The target was the histidine triad nucleotide-binding protein of Entamoeba histolytica.

Target sequence: MADSCIFCKIAQKQIPSTIVYEDDEIFAFKDINPIAPIHILVIPKQHIASLNEITEENEAFIGKVLYKVSLIGKKECPEGYRVVNNIGEDAGQTVKHIHFHILGGKKLAWDKL

Starting antibody Fv, with heavy (HC) and light (LC) chains each numbered sequentially: VH: QVQLQESGPGLVKPSETLSLTCTVSGFSPKYRLDHWVRQAPGKGLEWLGVIFSPIFDDYNTPFTSRLTISVDTSKNQFSLKLSSVTAADTAVYYCARADDDPIEHWGQGTLVTVSS VL: EIVLTQSPDFQSVTPKEKVTITCRASQSVDSSLHWYQQKPDQSPKLLIKHASTLLSGIPSRFSGSGSGTDFTLTINSLEAEDAATYYCQQDYSILYTFGQGTKLEIK

Predicted starting complex, target first:
Amino acid sequence: MADSCIFCKIAQKQIPSTIVYEDDEIFAFKDINPIAPIHILVIPKQHIASLNEITEENEAFIGKVLYKVSLIGKKECPEGYRVVNNIGEDAGQTVKHIHFHILGGKKLAWDKL
Amino acid sequence: QVQLQESGPGLVKPSETLSLTCTVSGFSPKYRLDHWVRQAPGKGLEWLGVIFSPIFDDYNTPFTSRLTISVDTSKNQFSLKLSSVTAADTAVYYCARADDDPIEHWGQGTLVTVSS
Amino acid sequence: EIVLTQSPDFQSVTPKEKVTITCRASQSVDSSLHWYQQKPDQSPKLLIKHASTLLSGIPSRFSGSGSGTDFTLTINSLEAEDAATYYCQQDYSILYTFGQGTKLEIK
Repeated sequence: MADSCIFCKIAQKQIPSTIVYEDDEIFAFKDINPIAPIHILVIPKQHIASLNEITEENEAFIGKVLYKVSLIGKKECPEGYRVVNNIGEDAGQTVKHIHFHILGGKKLAWDKL
Repeated sequence: QVQLQESGPGLVKPSETLSLTCTVSGFSPKYRLDHWVRQAPGKGLEWLGVIFSPIFDDYNTPFTSRLTISVDTSKNQFSLKLSSVTAADTAVYYCARADDDPIEHWGQGTLVTVSS
Repeated sequence: EIVLTQSPDFQSVTPKEKVTITCRASQSVDSSLHWYQQKPDQSPKLLIKHASTLLSGIPSRFSGSGSGTDFTLTINSLEAEDAATYYCQQDYSILYTFGQGTKLEIK
């Protein structure tokens, strides 16, 4: 579904980005204001608002996305990385398109979520 | 609540540069699109351009040579500069913000008159 | 550039009547078509997003429909405060465009 989504526009290359990885199903790009030396966003190309929208019909697809997250994470952050997915206002989600943050390139404090 | 407020001179001489600033208060999401829109007296809304700060800006085709949109993150502001103005640029200028949805937050608008 | 053409440009309407405004896009914008109301000396106000989703606080007499290239805004029983200019707007492209506007007046 095409709508006002900024991440859909990034995946369609209407808004330019620094691309880390791309295939038919996912798009991965560097965050514009990184909070760690490595800060990558991995998104499905299809628009799914959040993990709350996952059903039995598309659960396998999200598994594919997470597999790609792991491949990118291992390559970019061989010493380890944190994967973050924020759902809803209390978690700080402002773009309603599933995005997984990969954070790494330094030690990440557990109390700095 | 997000609030946007335009500021700048209400009168600009022909051939000079129109310069406006939008000051944003309230919550500012990291991923956002900031826009300028204008409306000539008795006319419709005309989209001027957008910035996805700091890496990307784009403009309505007639304005690509005259219009610059910029951001001052430390002041939570974005600005418009329109060069070589004529009487045709007389309009109410609105700043506006979109994040995950269409433009919902608009400034009150400021009239800029281009006259000798 | 995606051109949005509204119809009619102007309509004088009797209260309690049904009003229909159309917007035709020069190419498909899927459902990325939005409707704004603007009263004199005011900023535009978003009424309907994504073709058919009514914003909170907007009276239920307003509705929107369509997808692709043909869109409709409907006011099912016009009230006096609905006298305004209405604009469609697309954000399917990062290069946003507005329709030329439809002015509604009360007879």

All structures and binding effects described here were predicted by computation, and none was measured.

The first candidate, HC Asp57Glu/Asp58Lys, ranked better than the starting design and became the parent sequence. Neither CDR-H2 position held a steady contact with the target before or after mutation. The pair lengthened one acidic side chain and reversed the charge of its neighbor, which may have altered the loop's electrostatics, but direct contacts did not explain the gain.

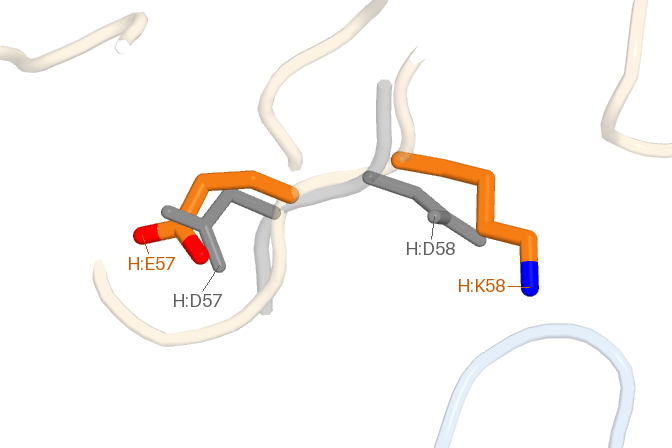
HC Asp57Glu/Asp58Lys, with old side chains gray and new ones orange; target residues, blue in close-ups, are too distant to appear here. Dashes in these pictures mark polar contacts in a single prediction; the text follows the consensus of the predictions, so the two can differ.

With HC Pro29Thr/Phe52Thr, computed binding went down. HC residue 29 lay against target Thr94 in either form. In CDR-H2, HC Phe52 had spanned target Ile6, Ile15 and Ile32, whereas threonine reached only Ile15. Poorer coverage of this hydrophobic patch probably contributed, even though HC Pro54 gained contact with target Ile10 and Ile15.

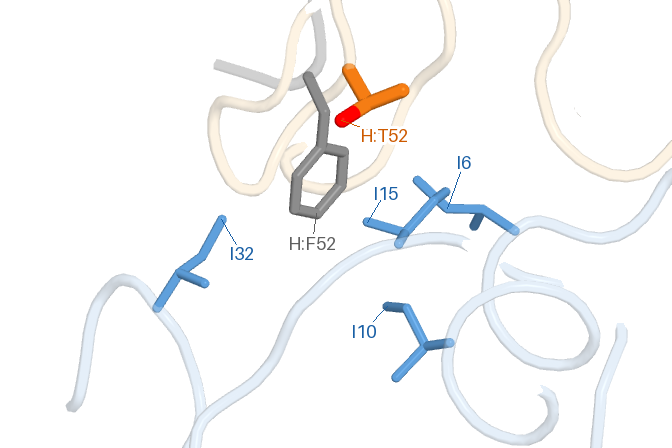
HC Phe52Thr with target Ile6, Ile10, Ile15 and Ile32.

HC Ala98Phe with LC Asp30Tyr/Asp91Thr ranked about the same and was not retained. In CDR-L3, LC Thr91 kept the hydrogen bond to target Ser4 and the bond from its own backbone to target Lys9, suggesting that a negative charge was unnecessary there. LC Tyr30 rested against target Ala2, while HC Phe98 found no steady partner.

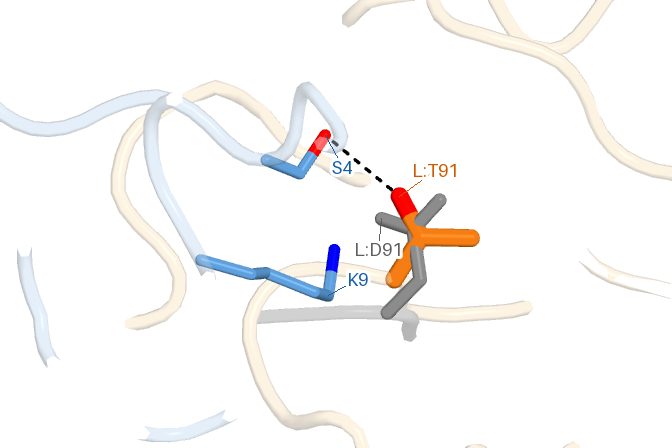
LC Asp91Thr beside target Ser4 and Lys9.

The candidate HC Phe52Leu/Phe56Ala/Ala98Phe ranked worse. HC Leu52 kept target Ile15 but lost Ile6 and Ile32, and HC Ala56 kept target Pro16 but lost Ile15. HC Phe98 again did not engage. The isoleucine patch appeared to favor broad aromatic rings over smaller aliphatic groups, although the mutations were not tested separately.

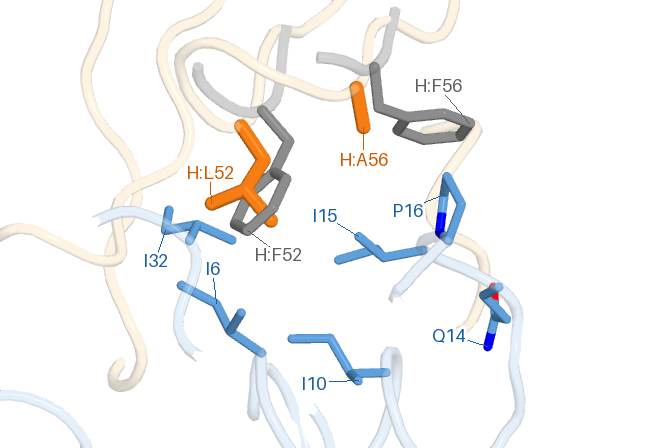
HC Phe52Leu/Phe56Ala with target Ile6, Ile10, Gln14, Ile15, Pro16 and Ile32.

Combining HC Arg32Ile/Ser53Phe with LC Asp30Met sent computed binding down. The HC positions still only grazed target Ile6 and Ile32, respectively, and LC Met30 settled against target Asp3. The contacts offered no clear cause, though the new hydrophobic side chains may have been poorly buried.

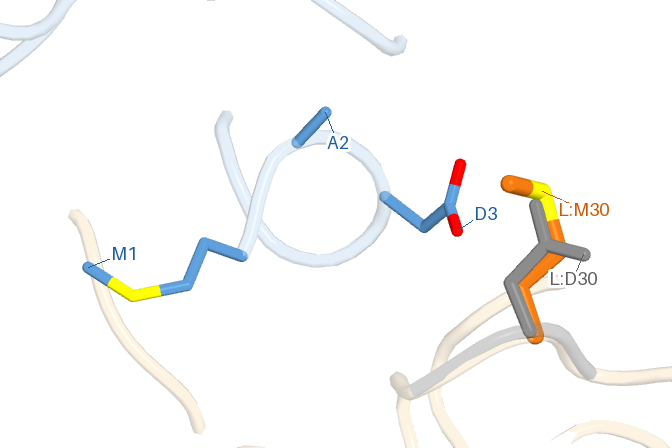
LC Asp30Met near target Met1, Ala2 and Asp3.

HC Pro102Thr with LC Asp30Trp/Ile94Asn ranked worse than the parent sequence. LC Ile94 had packed against target Lys9, Gln14 and Ile15; asparagine hydrogen-bonded to Lys9 and the Gln14 backbone but gave up that packing. The backbone bond from LC Tyr92 to target Gln14 also disappeared, while the other mutated positions remained marginal. Polar contacts may have been a poor substitute for nonpolar packing here.

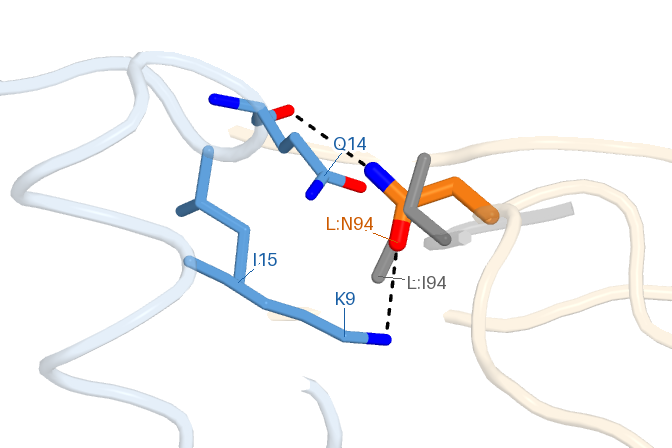
LC Ile94Asn with target Lys9, Gln14 and Ile15.

For HC Tyr31Val/Phe52Glu/Ile55Lys, computed binding went down sharply, and the antibody could not be placed reliably. In the parent sequence, HC Tyr31 of CDR-H1 sat among target Ile6, Phe7, Phe29, Ile32, Leu41 and Val95, and hydrogen-bonded to target Asp31 and the Ile32 backbone. Valine offered neither that reach nor a hydroxyl, and glutamate at HC 52 probably suited the isoleucine patch poorly.

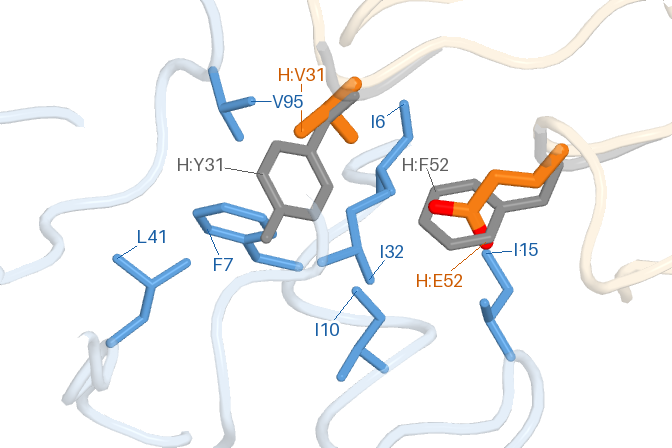
HC Tyr31Val/Phe52Glu with target Ile6, Phe7, Ile10, Ile15, Ile32, Leu41 and Val95.

HC Pro29Tyr/Tyr31Met/Arg32Val ranked far worse and gave no trustworthy model of the complex. HC Phe52 was intact this time, so changes in CDR-H1 alone were enough. Methionine lacked the ring and hydroxyl of HC Tyr31, a plausible cause, although removing the proline beside target Thr94 could also have disturbed the loop.

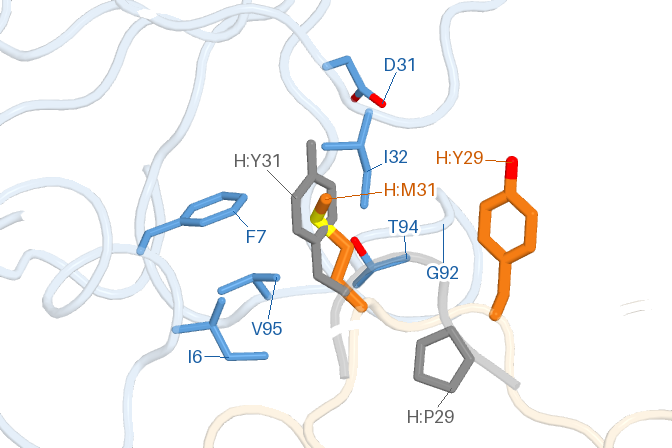
HC Pro29Tyr/Tyr31Met with target Ile6, Phe7, Asp31, Ile32, Gly92, Thr94 and Val95.

HC Phe52Trp with LC Ser31Leu/Tyr92Val left computed binding essentially unchanged, and the parent sequence was kept. HC Trp52 covered target Ile6, Ile15 and Ile32 and extended to Ile10, consistent with a preference for aromatic residues. LC Val92 preserved both the contact with target Ala2 and the bond to target Gln14, which came from the antibody backbone. LC Leu31 made no lasting contact.

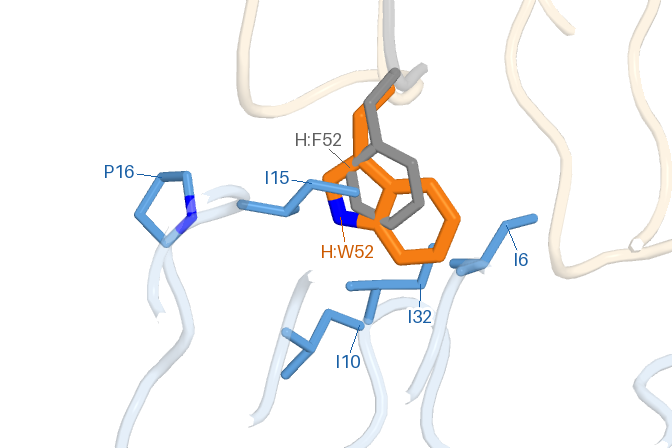
HC Phe52Trp with target Ile6, Ile10, Ile15, Pro16 and Ile32.

A candidate carrying HC Tyr31Asn/Asp100Tyr and LC Ile94Tyr ranked far worse, with no dependable pose. It replaced the embedded HC Tyr31, the packing residue LC Ile94, and HC Asp100 of CDR-H3, which had lain against target Val95 and Lys96 and bonded to the Lys96 backbone. The loss could not be assigned to any one mutation.

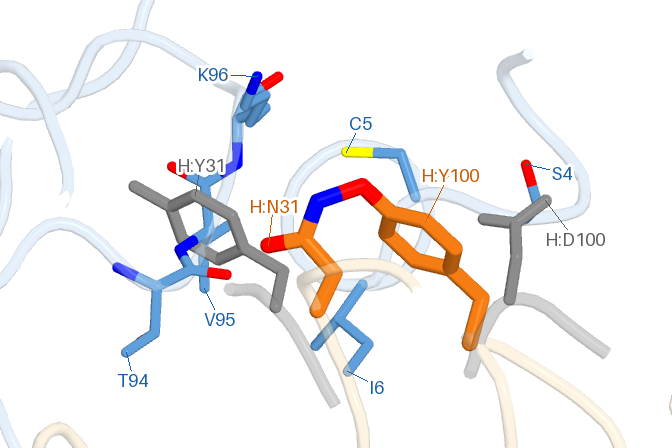
HC Tyr31Asn/Asp100Tyr, with the old binder overlaid on the new pose, near target Ser4, Cys5, Ile6, Thr94, Val95 and Lys96.

After HC Tyr31Arg/Phe56Tyr, computed binding went down steeply. HC Arg31 formed a salt bridge with target Asp31 but kept only Phe7 and Val95 of the hydrophobic pocket, and HC Lys30 lost its hold on target Asp31 and Asn33. HC Tyr56 retained its packing and added a bond to the target Gln14 backbone. The arginine was therefore the likelier cause, its charge pairing apparently unable to replace a buried ring.

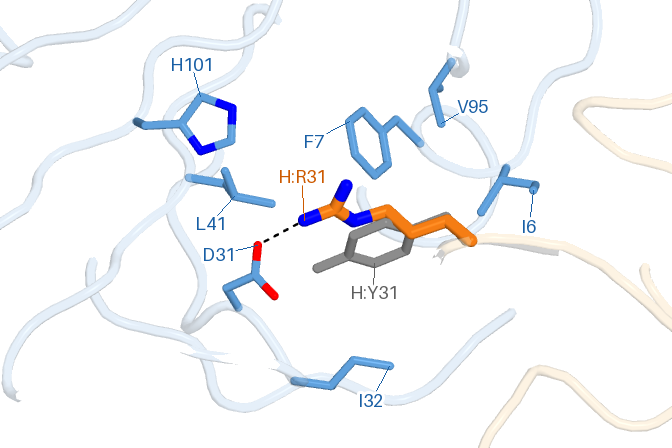
HC Tyr31Arg with target Ile6, Phe7, Asp31, Ile32, Leu41, Val95 and His101.

HC Lys30Asp/Arg32His with LC Ser93Asp ranked roughly level with the parent sequence and was set aside. The charge reversal at HC 30 removed the salt bridge to target Asp31, but aspartate still touched and hydrogen-bonded to target Asn33. The other mutated positions stayed peripheral. The salt bridge thus seemed dispensable, though new packing by HC Leu33 and Pro54 may have offset its loss.

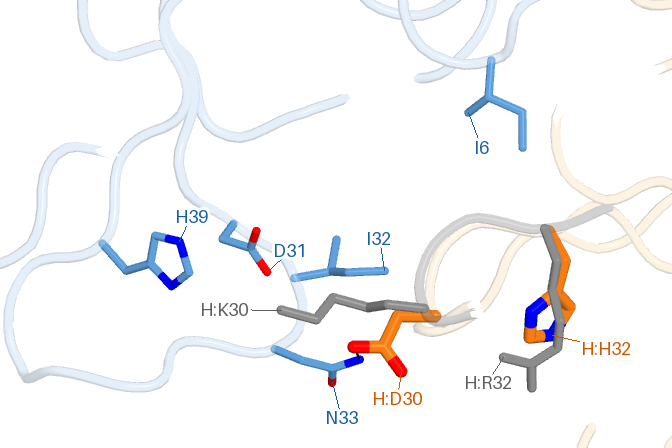
HC Lys30Asp/Arg32His with target Ile6, Asp31, Ile32, Asn33 and His39.

With HC Ser28Thr and LC Asp30Gly/Ser31Thr, computed binding went up slightly, and this candidate became the parent sequence. In CDR-L1, LC Thr31 hydrogen-bonded to the backbone of target Met1, where serine had made no steady contact. LC Gly30 gave up only a glancing approach to target Met1 and Ala2, and HC Thr28 stayed unengaged. The new bond may have helped, but its effect was not isolated.

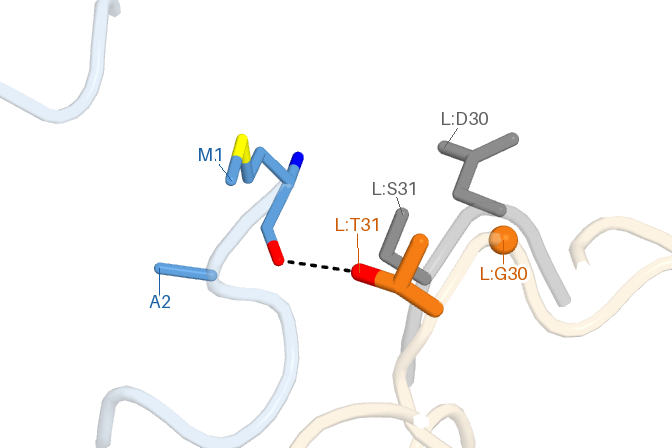
LC Asp30Gly/Ser31Thr beside target Met1 and Ala2.

HC Ser53Lys/Ala98Ser/Asp101Gly made no appreciable difference to the ranking and was not carried forward. HC Lys53 packed against target Ile32, HC Gly101 brushed target Ser4 and Cys5, and HC Ser98 had no steady partner. Meanwhile HC Asp100 lost its contact with target Val95 and its bond to the Lys96 backbone, so gains and losses may have cancelled.

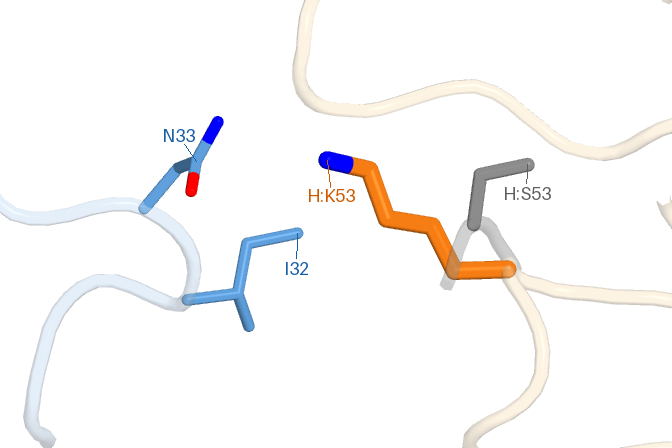
HC Ser53Lys beside target Ile32 and Asn33.

The mutations HC Lys30Glu/Tyr31Gln/Phe52Val produced a candidate that ranked far worse and had no reliable placement. They removed the aromatic rings from both the pocket and the isoleucine patch, and put an acid where lysine had paired with target Asp31. Because aspartate had been tolerated at HC 30, the missing rings were the more probable explanation.

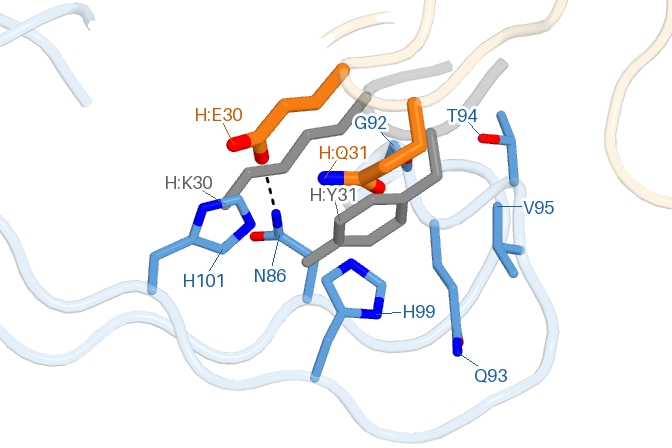
HC Lys30Glu/Tyr31Gln, with the old binder overlaid on the new pose, near target Asn86, Gly92, Gln93, Thr94, Val95, His99 and His101.

HC Arg32Tyr/Pro54Lys/Asp101Gly ranked better and was adopted. HC Tyr32 only skimmed target Ile6, HC Gly101 lightly touched target Ser4, and HC Lys54 made no steady contact. Nearby, HC Lys30 gained packing against target Asp31 and Ile32, and HC Tyr31 against target Ile6. The same gains had appeared without benefit in the earlier candidate containing HC Asp101Gly, so the contacts did not fully explain the improvement.

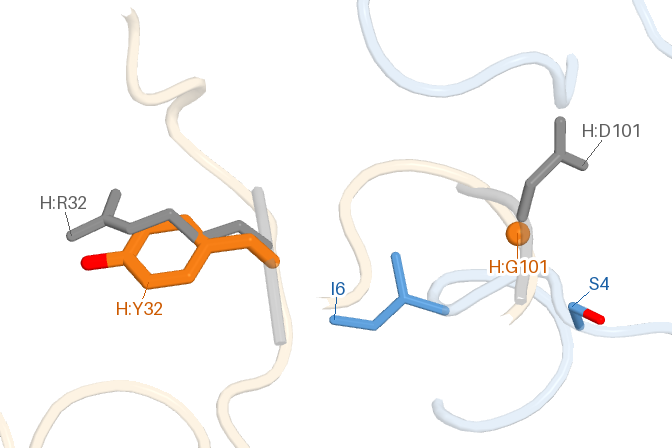
HC Arg32Tyr/Asp101Gly with target Ser4 and Ile6.

This candidate was the best overall. It ranked far better than the starting design, had a confidently predicted interface, and carried HC Ser28Thr/Arg32Tyr/Pro54Lys/Asp57Glu/Asp58Lys/Asp101Gly and LC Asp30Gly/Ser31Thr.

Final sequence: VH: QVQLQESGPGLVKPSETLSLTCTVSGFTPKYYLDHWVRQAPGKGLEWLGVIFSKIFEKYNTPFTSRLTISVDTSKNQFSLKLSSVTAADTAVYYCARADDGPIEHWGQGTLVTVSS VL: EIVLTQSPDFQSVTPKEKVTITCRASQSVGTSLHWYQQKPDQSPKLLIKHASTLLSGIPSRFSGSGSGTDFTLTINSLEAEDAATYYCQQDYSILYTFGQGTKLEIK

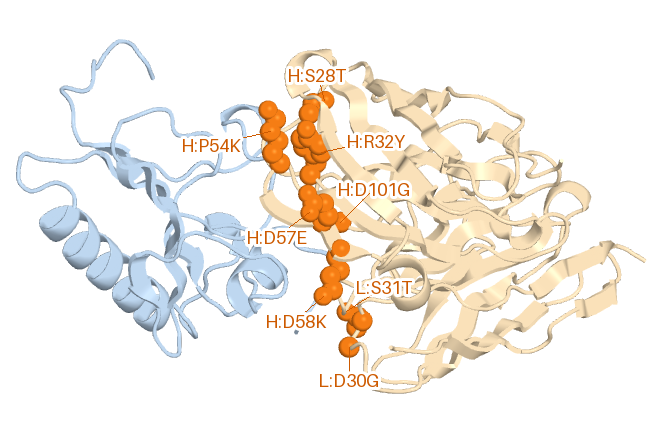
The final complex, with the target pale blue, the binder pale orange and side chains that differ from the start as orange spheres.

Taken together, the predictions favored keeping an aromatic core and adjusting its surroundings. They favored tyrosine at HC 31, packed among target Phe7, Ile32, Leu41 and Val95 and bonded to target Asp31; every candidate that replaced it ranked far worse, though always with other mutations present. They also favored phenylalanine or tryptophan at HC 52 over the target isoleucines. More limited evidence supported an aromatic ring at HC 56 against target Ile15 and Pro16, and isoleucine at LC 94. HC Asp100 remained beside target Lys96, while LC 91 accepted aspartate or threonine as a partner for target Ser4.

The predictions disfavored smaller or charged replacements for the core rings, and new polar contacts obtained at the cost of hydrophobic packing. Gains in computed binding came from grouped mutations at or beyond the interface edge. Each retained group removed an acidic side chain, but charge was never tested on its own.